This face of plastocyanin poses a mixed chemical problem. A small nonpolar patch of isoleucine, proline and phenylalanine lies among histidines and charged side chains of both signs, so a binder has to cover a greasy surface while accommodating its polar neighbors.

The target sequence is: MPSRNRRLRPLLLVGTMALAGLCAAADSARATLASTTRVVLQKGRHYVPTDLFLRLGDTITLRNEDSSQTHHAFIEADRFSFDAGDQEPGTETRLVLNEPGDFVIQCGIHPKMKLTIHVQ

The starting design, a 94-residue minibinder, is: SEQRRRAERLLRENPEEFRERFLEALREEGVEFAEEKIRRLEEKVRTGKASPEDLRLYRALKRLQRQLAYFQKDPEIKPEDIRISAEEIAKRLQ

Folding the sequences together gives this model.
């Protein structure tokens, strides 16, 4: 008599996993469609703008608009780090924000160069 | 100050000598800072044994190296910027 319960349990687990999978896929598709890309310029010793308000999943595109200067955007925070490497003139670097909170993008070459980002 | 102006001239004219004198000054201020400590830190990072604090120090050292490498060709790197980075390293070594 326990065999009926065992067959019903595997079927229930499969159905639950399939439904959970469909919900996760829908949430992922919705998050992708809602995400945005924000452009930040790197010129001289400045980020433009110097403050940004973002949502989880948003992307920052860092664009080095200097003709002769290399930059090096980085974040060093308790919960994550980011390092763009050397950003040659005219290049772009992408950063996806998957952690909520306030972070400061700095420059490893120009230490007074800062951008505050607020991620919700 | 006159000491700052001398350091700024040295950094422009001979970045490698500036780095060597900076390391010597750190040792003279009672911080046990030596080339062997820097070498051991690099080994820890390379082998994946670095603590979070070790990684922060290593990244600060790499940033200073980067600044020195670009100093002669990037007019937006001021001598003050080098001093700020060197002071950050000195504080982490205490």
């Amino acid at each position: 008599m326990p065999s009926r319960n065992r067959r019903l349990r595997p079927l229930l687990l499969v159905g639950t996993m399939a439904l959970a999978g469909l919900c996760a896929a829908a949430d992922s598709a919705r998050a992708t469609l809602a995400s945005t890309t924000r452009v930040v310029l790197q010129k001289g010793r400045h980020y433009v703008p110097t403050d940004l308000f973002l949502r989880l999943g948003d992307t920052i595109t860092l664009r080095n608009e200097d003709s002769s200067q290399t930059h090096h955007a980085f974040i060093e925070a308790d919960r994550f780090s980011f390092d763009a490497g050397d950003q040659e003139p005219g290049t772009e670097t992408r950063l996806v924000l998957n952690e909520p909170g306030d972070f400061v993008i700095q420059c490893g070459i120009h230490p007074k160069m800062k951008l505050t980002i607020h991620v919700q | 100050s006159e000491q700052r102006r001398r350091a700024e001239r040295l950094l422009r004219e001979n970045p490698e000598e500036f780095r060597e004198r900076f390391l010597e000054a750190l040792r003279e201020e009672g911080v046990e800072f030596a080339e062997e400590k820097i070498r051991r830190l690099e080994e820890k990072v390379r082998t994946g044994k670095a603590s979070p604090e070790d990684l922060r120090l290593y990244r600060a050292l790499k940033r200073l190296q980067r600044q020195l490498a670009y100093f002669q060709k990037d007019p937006e790197i001021k001598p003050e910027d080098i001093r700020i980075s060197a002071e950050e390293i000195a504080k982490r070594l205490q």

Every structure and outcome here is a computational prediction, and none comes from an assay. Each round compares a variant with the parent sequence, meaning the best design so far. Both chains have a Glu76, so watch which is meant.

## Round 1: Arg59 and Tyr70

In binder helix 4, Arg59 forms a salt bridge with target Glu76, while Tyr70 rests against target Thr70 and Ile109 and hydrogen-bonds to Asp86. What do Arg59→Leu and Tyr70→Thr do?

The variant is far inferior by the score, with no reliable binding pose. Losing a charge and a large ring probably hurts, though the effects cannot be separated.

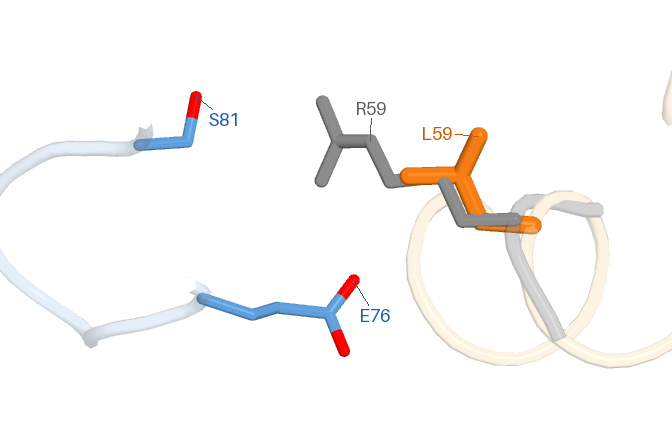
Arg59→Leu near target Glu76 and Ser81, with the old side chain gray, the new one orange and target residues blue. Each close-up shows one of several predicted models, with close polar atoms joined by dashes; the text follows the consensus of the predictions, so the two can differ.

## Round 2: Arg59 and Arg92

Binder Arg59 pairs with target Glu76, which Arg92 in helix 5 only grazes. How about Arg59→Asn with Arg92→Phe?

By the score this is far inferior, and its placement is uncertain. Short, neutral asparagine presumably cannot replace the salt bridge, although Phe92 may contribute.

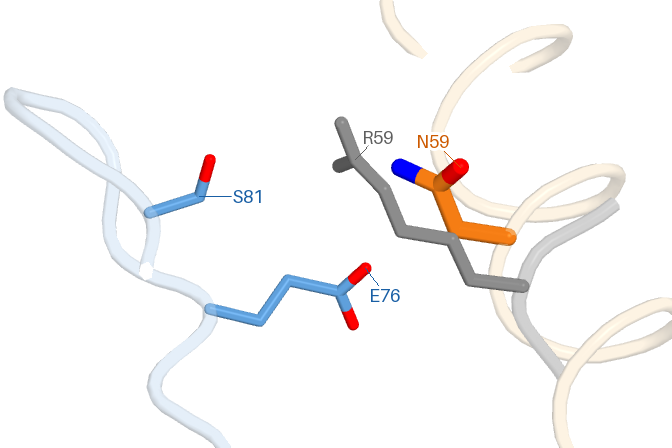
Arg59→Asn beside target Glu76 and Ser81.

## Round 3: Glu76

The binder's loop residue Glu76 touches target Gln69 and forms a salt bridge with Arg45. What follows from Glu76→His?

This mutation alone makes the design far inferior by the score. No convincing pose emerges, suggesting that the negative charge facing target Arg45 matters.

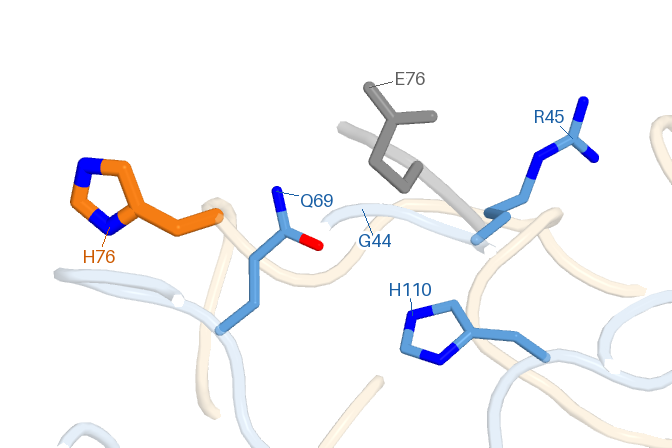
Glu76→His near target Arg45, Gln69 and His110.

## Round 4: Gln67

Gln67 in binder helix 4 lies against target Ile109 and hydrogen-bonds to its backbone. How does Gln67→Tyr fare?

It is inferior by the score and has no dependable pose. A rigid phenol probably cannot reproduce the hydrogen bond of glutamine's flexible amide.

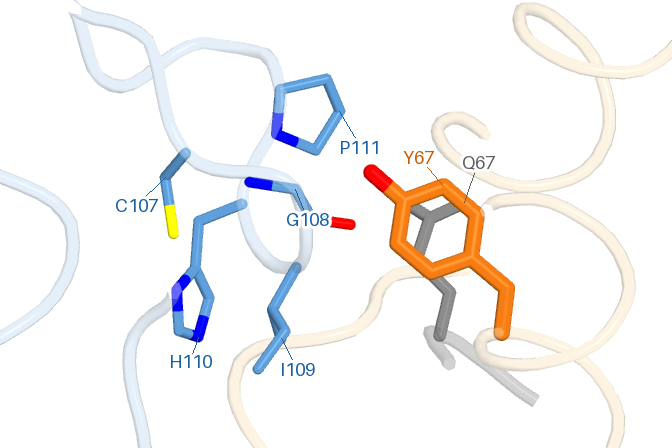
Gln67→Tyr beside target Gly108, Ile109 and Pro111.

## Round 5: Tyr70 and Ile77

Binder Tyr70 and loop residue Ile77 both cover target Ile109, and the tyrosine also bonds to Asp86. What happens with Tyr70→Phe and Ile77→Pro?

The pair is inferior by the score, leaving the binding geometry unclear. The missing hydroxyl, a loop constrained by proline, or both could be responsible.

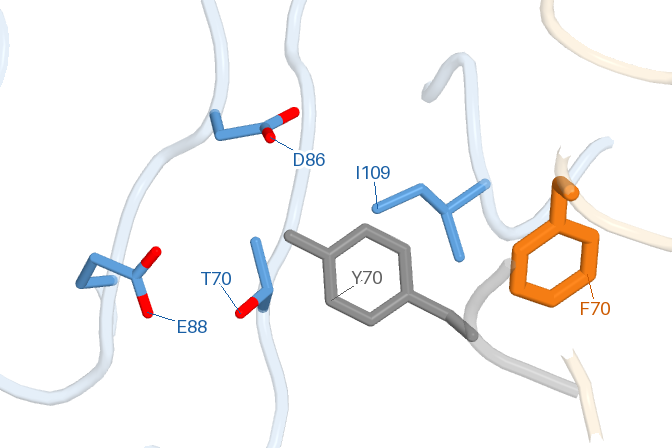
Tyr70→Phe among target Thr70, Asp86 and Ile109.

## Round 6: Gln67 and Glu76

Binder Gln67 bonds to the backbone of target Ile109, and binder Glu76 pairs with target Arg45. What of Gln67→Trp with Glu76→Asp?

The result is inferior by the score, without a trustworthy pose. Tryptophan may crowd the target backbone, while aspartate keeps the charge but may lack the reach.

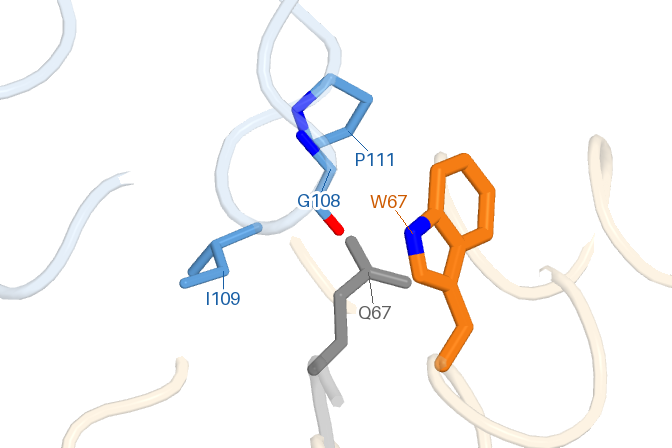
Gln67→Trp near target Gly108, Ile109 and Pro111.

## Round 7: Gln67 and Glu80

Binder Gln67 meets target Ile109, while Glu80 in helix 5 forms a salt bridge with target Lys112. Where do Gln67→Asn and Glu80→Val lead?

They give a design far inferior by the score that cannot be placed reliably. The shorter amide may miss its partner, and valine cannot form a salt bridge.

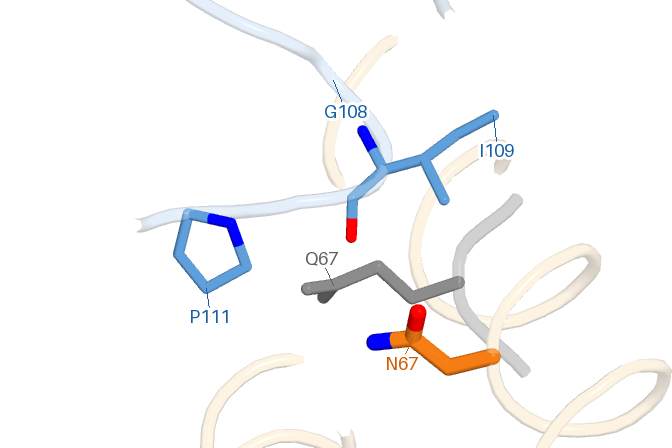
Gln67→Asn alongside target Gly108, Ile109 and Pro111.

## Round 8: Asp74 and Lys78

In the binder's loop, Asp74 touches target Gln69 and hydrogen-bonds to His110, while Lys78 brushes target Arg45. What do Asp74→Tyr and Lys78→Tyr bring?

By the score the variant is inferior, and its pose is unresolved. Two bulky rings may be hard to fit into this loop.

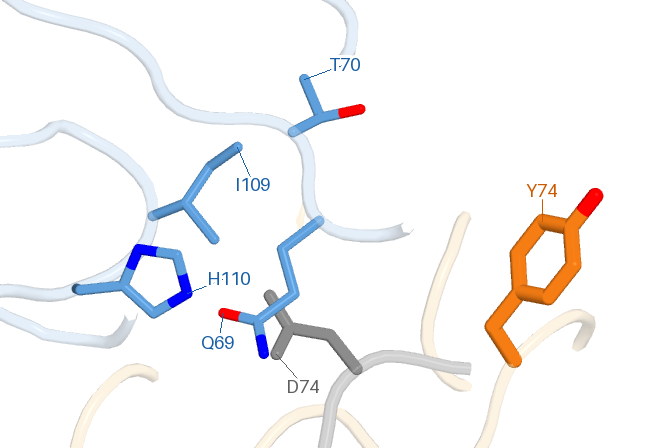
Asp74→Tyr near target Gln69 and His110.

## Round 9: Asp74 and Glu80

Binder Asp74 and Glu80 engage target His110 and Lys112, respectively. How do Asp74→Asn and Glu80→Trp compare?

The combination is inferior by the score, with no clear binding arrangement. Losing the salt bridge to Lys112 is a plausible cause, but neither mutation is isolated.

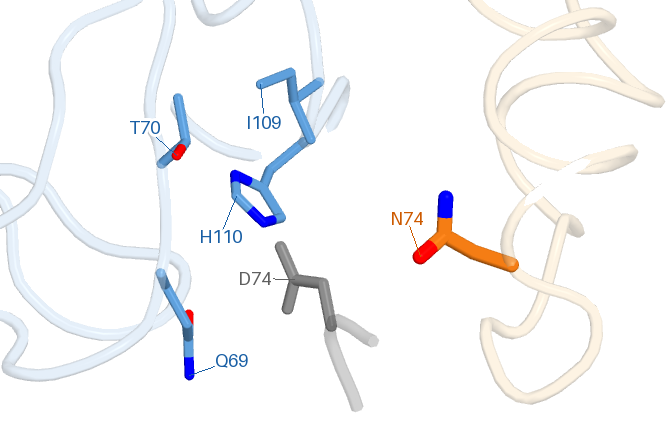
Asp74→Asn beside target Gln69 and His110.

## Round 10: Glu76 and Glu80

Binder Glu76 and Glu80 pair with target Arg45 and Lys112. What comes of Glu76→Pro and Glu80→Ile?

This design is far inferior by the score and lacks a credible pose. Removing the partners of two positive target residues is the likely problem, perhaps compounded by proline reshaping the loop.

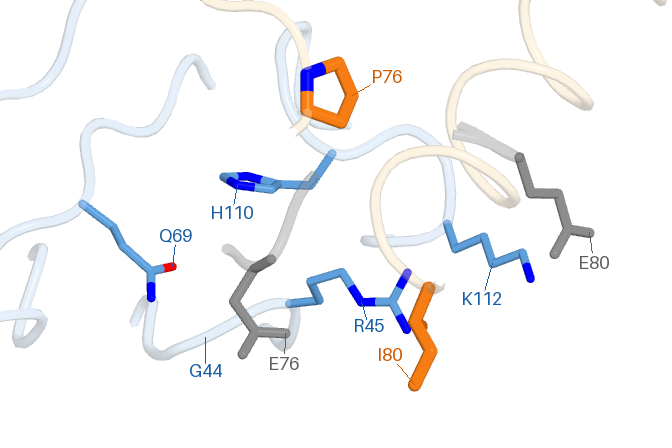
Glu76→Pro and Glu80→Ile with target Arg45, Gln69 and Lys112.

## Round 11: Arg56 and Arg63

In binder helix 4, Arg56 pairs with target Asp78, while Arg63 pairs with target Glu76 and lies against Phe74 and Gly108. What about Arg56→Asn with Arg63→Trp?

The outcome is far inferior by the score, and no pose is well supported. These neutral replacements probably leave the target's acidic patch poorly matched.

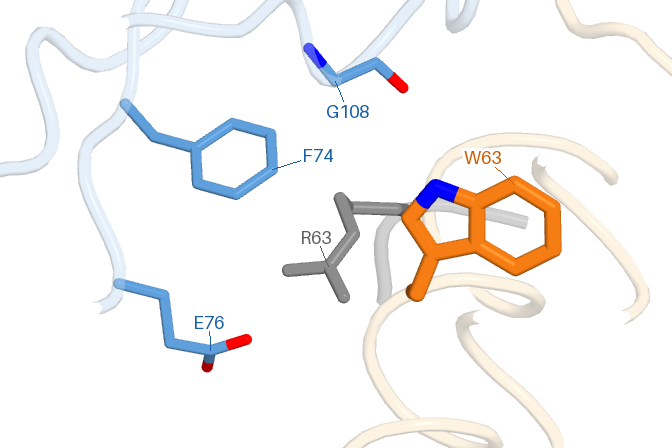
Arg63→Trp near target Phe74, Glu76 and Gly108.

## Round 12: Asp74 and Glu87

Binder Asp74 contacts target Gln69 and His110, whereas Glu87 in helix 5 has no lasting target contact. What happens with Asp74→Asn and Glu87→Arg?

The variant is superior by the score, and both mutations enter the parent sequence. Neither new residue touches the target consistently, but the pose shifts. The backbone of binder Glu76 gains a hydrogen bond to target Arg45, binder Arg66 loses one to target His72, and binder Lys78 approaches the similarly charged Arg45.

These contacts do not clearly explain the gain. Asn74 also appears in round 9, which hints that Trp80 is the liability there, that Arg87 helps here, or both.

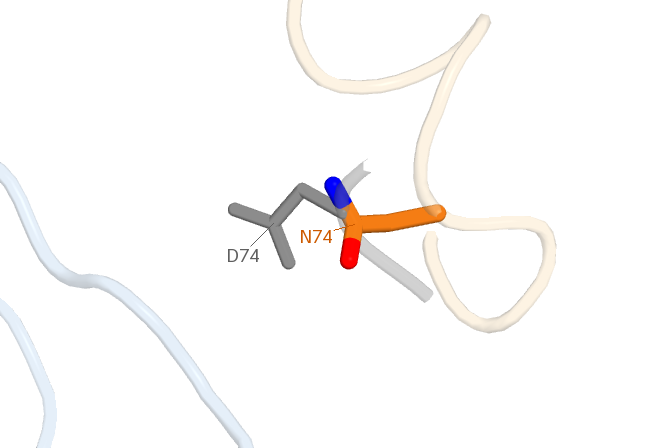
Asp74→Asn, with no target residue close enough to draw.

## Round 13: Tyr70 and Lys78

Binder Tyr70 now touches target Thr70 and Ile109 and bonds to the Thr70 backbone, while binder Lys78 sits near target Arg45. How do Tyr70→Val and Lys78→Asp fare?

By the score they are far inferior. In a shifted pose, Val70 keeps only the Ile109 contact, Asp78 scarcely reaches Arg45, and binder Ile77 leaves Ile109. Losing tyrosine's reach may outweigh any relief from charge repulsion.

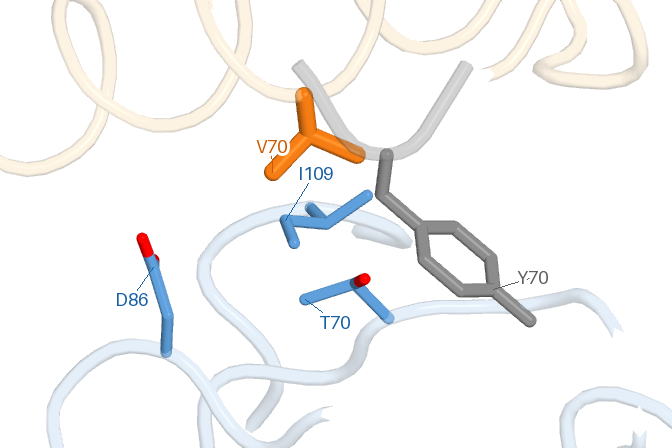
Tyr70→Val among target Thr70, Asp86 and Ile109.

## Round 14: Phe71

Phe71 in binder helix 4 makes no persistent contact with the target. What does Phe71→Ser do?

It proves far superior by the score and joins the parent sequence. Ser71 has no regular target contact either, but the binder's N-terminus gains hydrogen bonds, from the Ser1 backbone to target Glu88 and from Gln3 to target Thr70 and the Ser68 backbone. Binder Lys78 also no longer crowds target Arg45. The effect appears indirect: removing the ring may let helix 1 settle closer to the target.

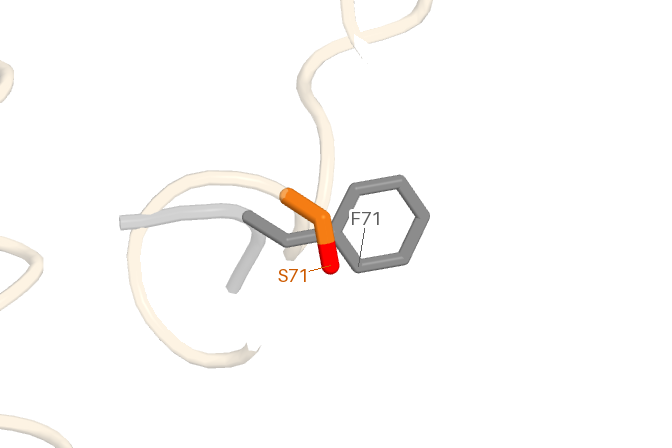
Phe71→Ser, with no target residue near enough to show.

## Round 15: Asp81

Asp81 in binder helix 5 rests against target Pro111. How does Asp81→Phe turn out?

The mutant is far inferior by the score, with no believable pose. A ring might suit proline in principle, but here it may be too bulky, or an acid may be preferred near target Arg45 and Lys112.

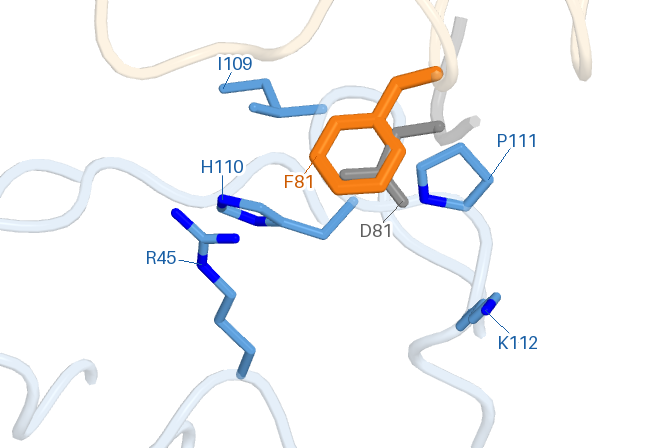
Asp81→Phe near target Arg45, Pro111 and Lys112.

## Round 16: Ser71 and Glu76

Binder Ser71 has no stable target contact, while binder Glu76 pairs with target Arg45 and touches Gln69. What follows from Ser71→Phe and Glu76→Arg?

Together they are far inferior by the score. Arg76 holds no target contact, and binder Ser1 and Gln3 lose their bonds to target Glu88 and Ser68. Binder Arg66 gains a salt bridge to target Asp83, and Tyr70 a bond to the target's Thr70 backbone, apparently without compensating. Both mutations probably hurt, given rounds 3 and 14.

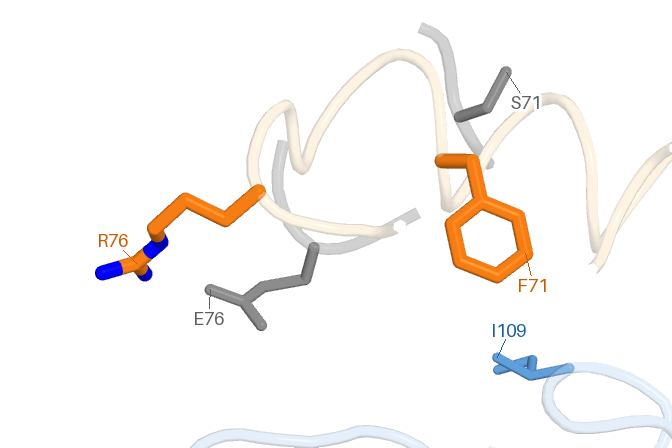
Glu76→Arg and Ser71→Phe, with target Ile109.

## What this surface asks of a binder

The best design overall comes from round 14 and carries Phe71→Ser, Asp74→Asn and Glu87→Arg. It is far superior to the start by the score, and its interface is predicted with confidence.

Its sequence is: SEQRRRAERLLRENPEEFRERFLEALREEGVEFAEEKIRRLEEKVRTGKASPEDLRLYRALKRLQRQLAYSQKNPEIKPEDIRISAREIAKRLQ

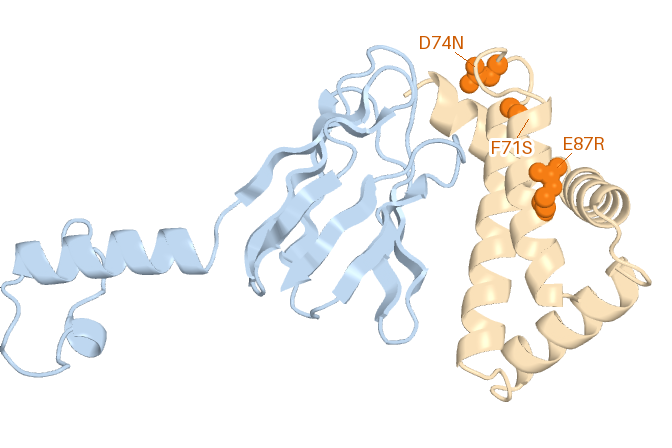
The final complex, with the target pale blue, the binder pale orange and side chains that differ from the start as orange spheres.

The predictions favor a binder that covers target Ile109 and matches the charges around it. At the center, binder Gln67 offers an amide long enough to reach the target backbone, Tyr70 supplies a ring and a hydroxyl, and Ile77 adds nonpolar contact. Binder Asp81 and Ile84 lie against target Pro111.

Toward the target's acids, the models favor arginine: binder Arg59 and Arg63 pair with target Glu76, and binder Arg4 and Arg66 with target Asp86. Toward target Arg45 and Lys112, they favor glutamate at binder positions 76 and 80. Single mutations support the choices at 67, 76 and 81, while the others rest on paired mutations or modelled contacts alone.

Away from direct contact, the predictions prefer serine to phenylalanine at binder position 71, possibly because it lets the N-terminus join the interface. They disfavor removing the salt bridges at binder positions 59, 63, 76 and 80, shrinking Tyr70, and placing aromatic bulk at 67 or 81.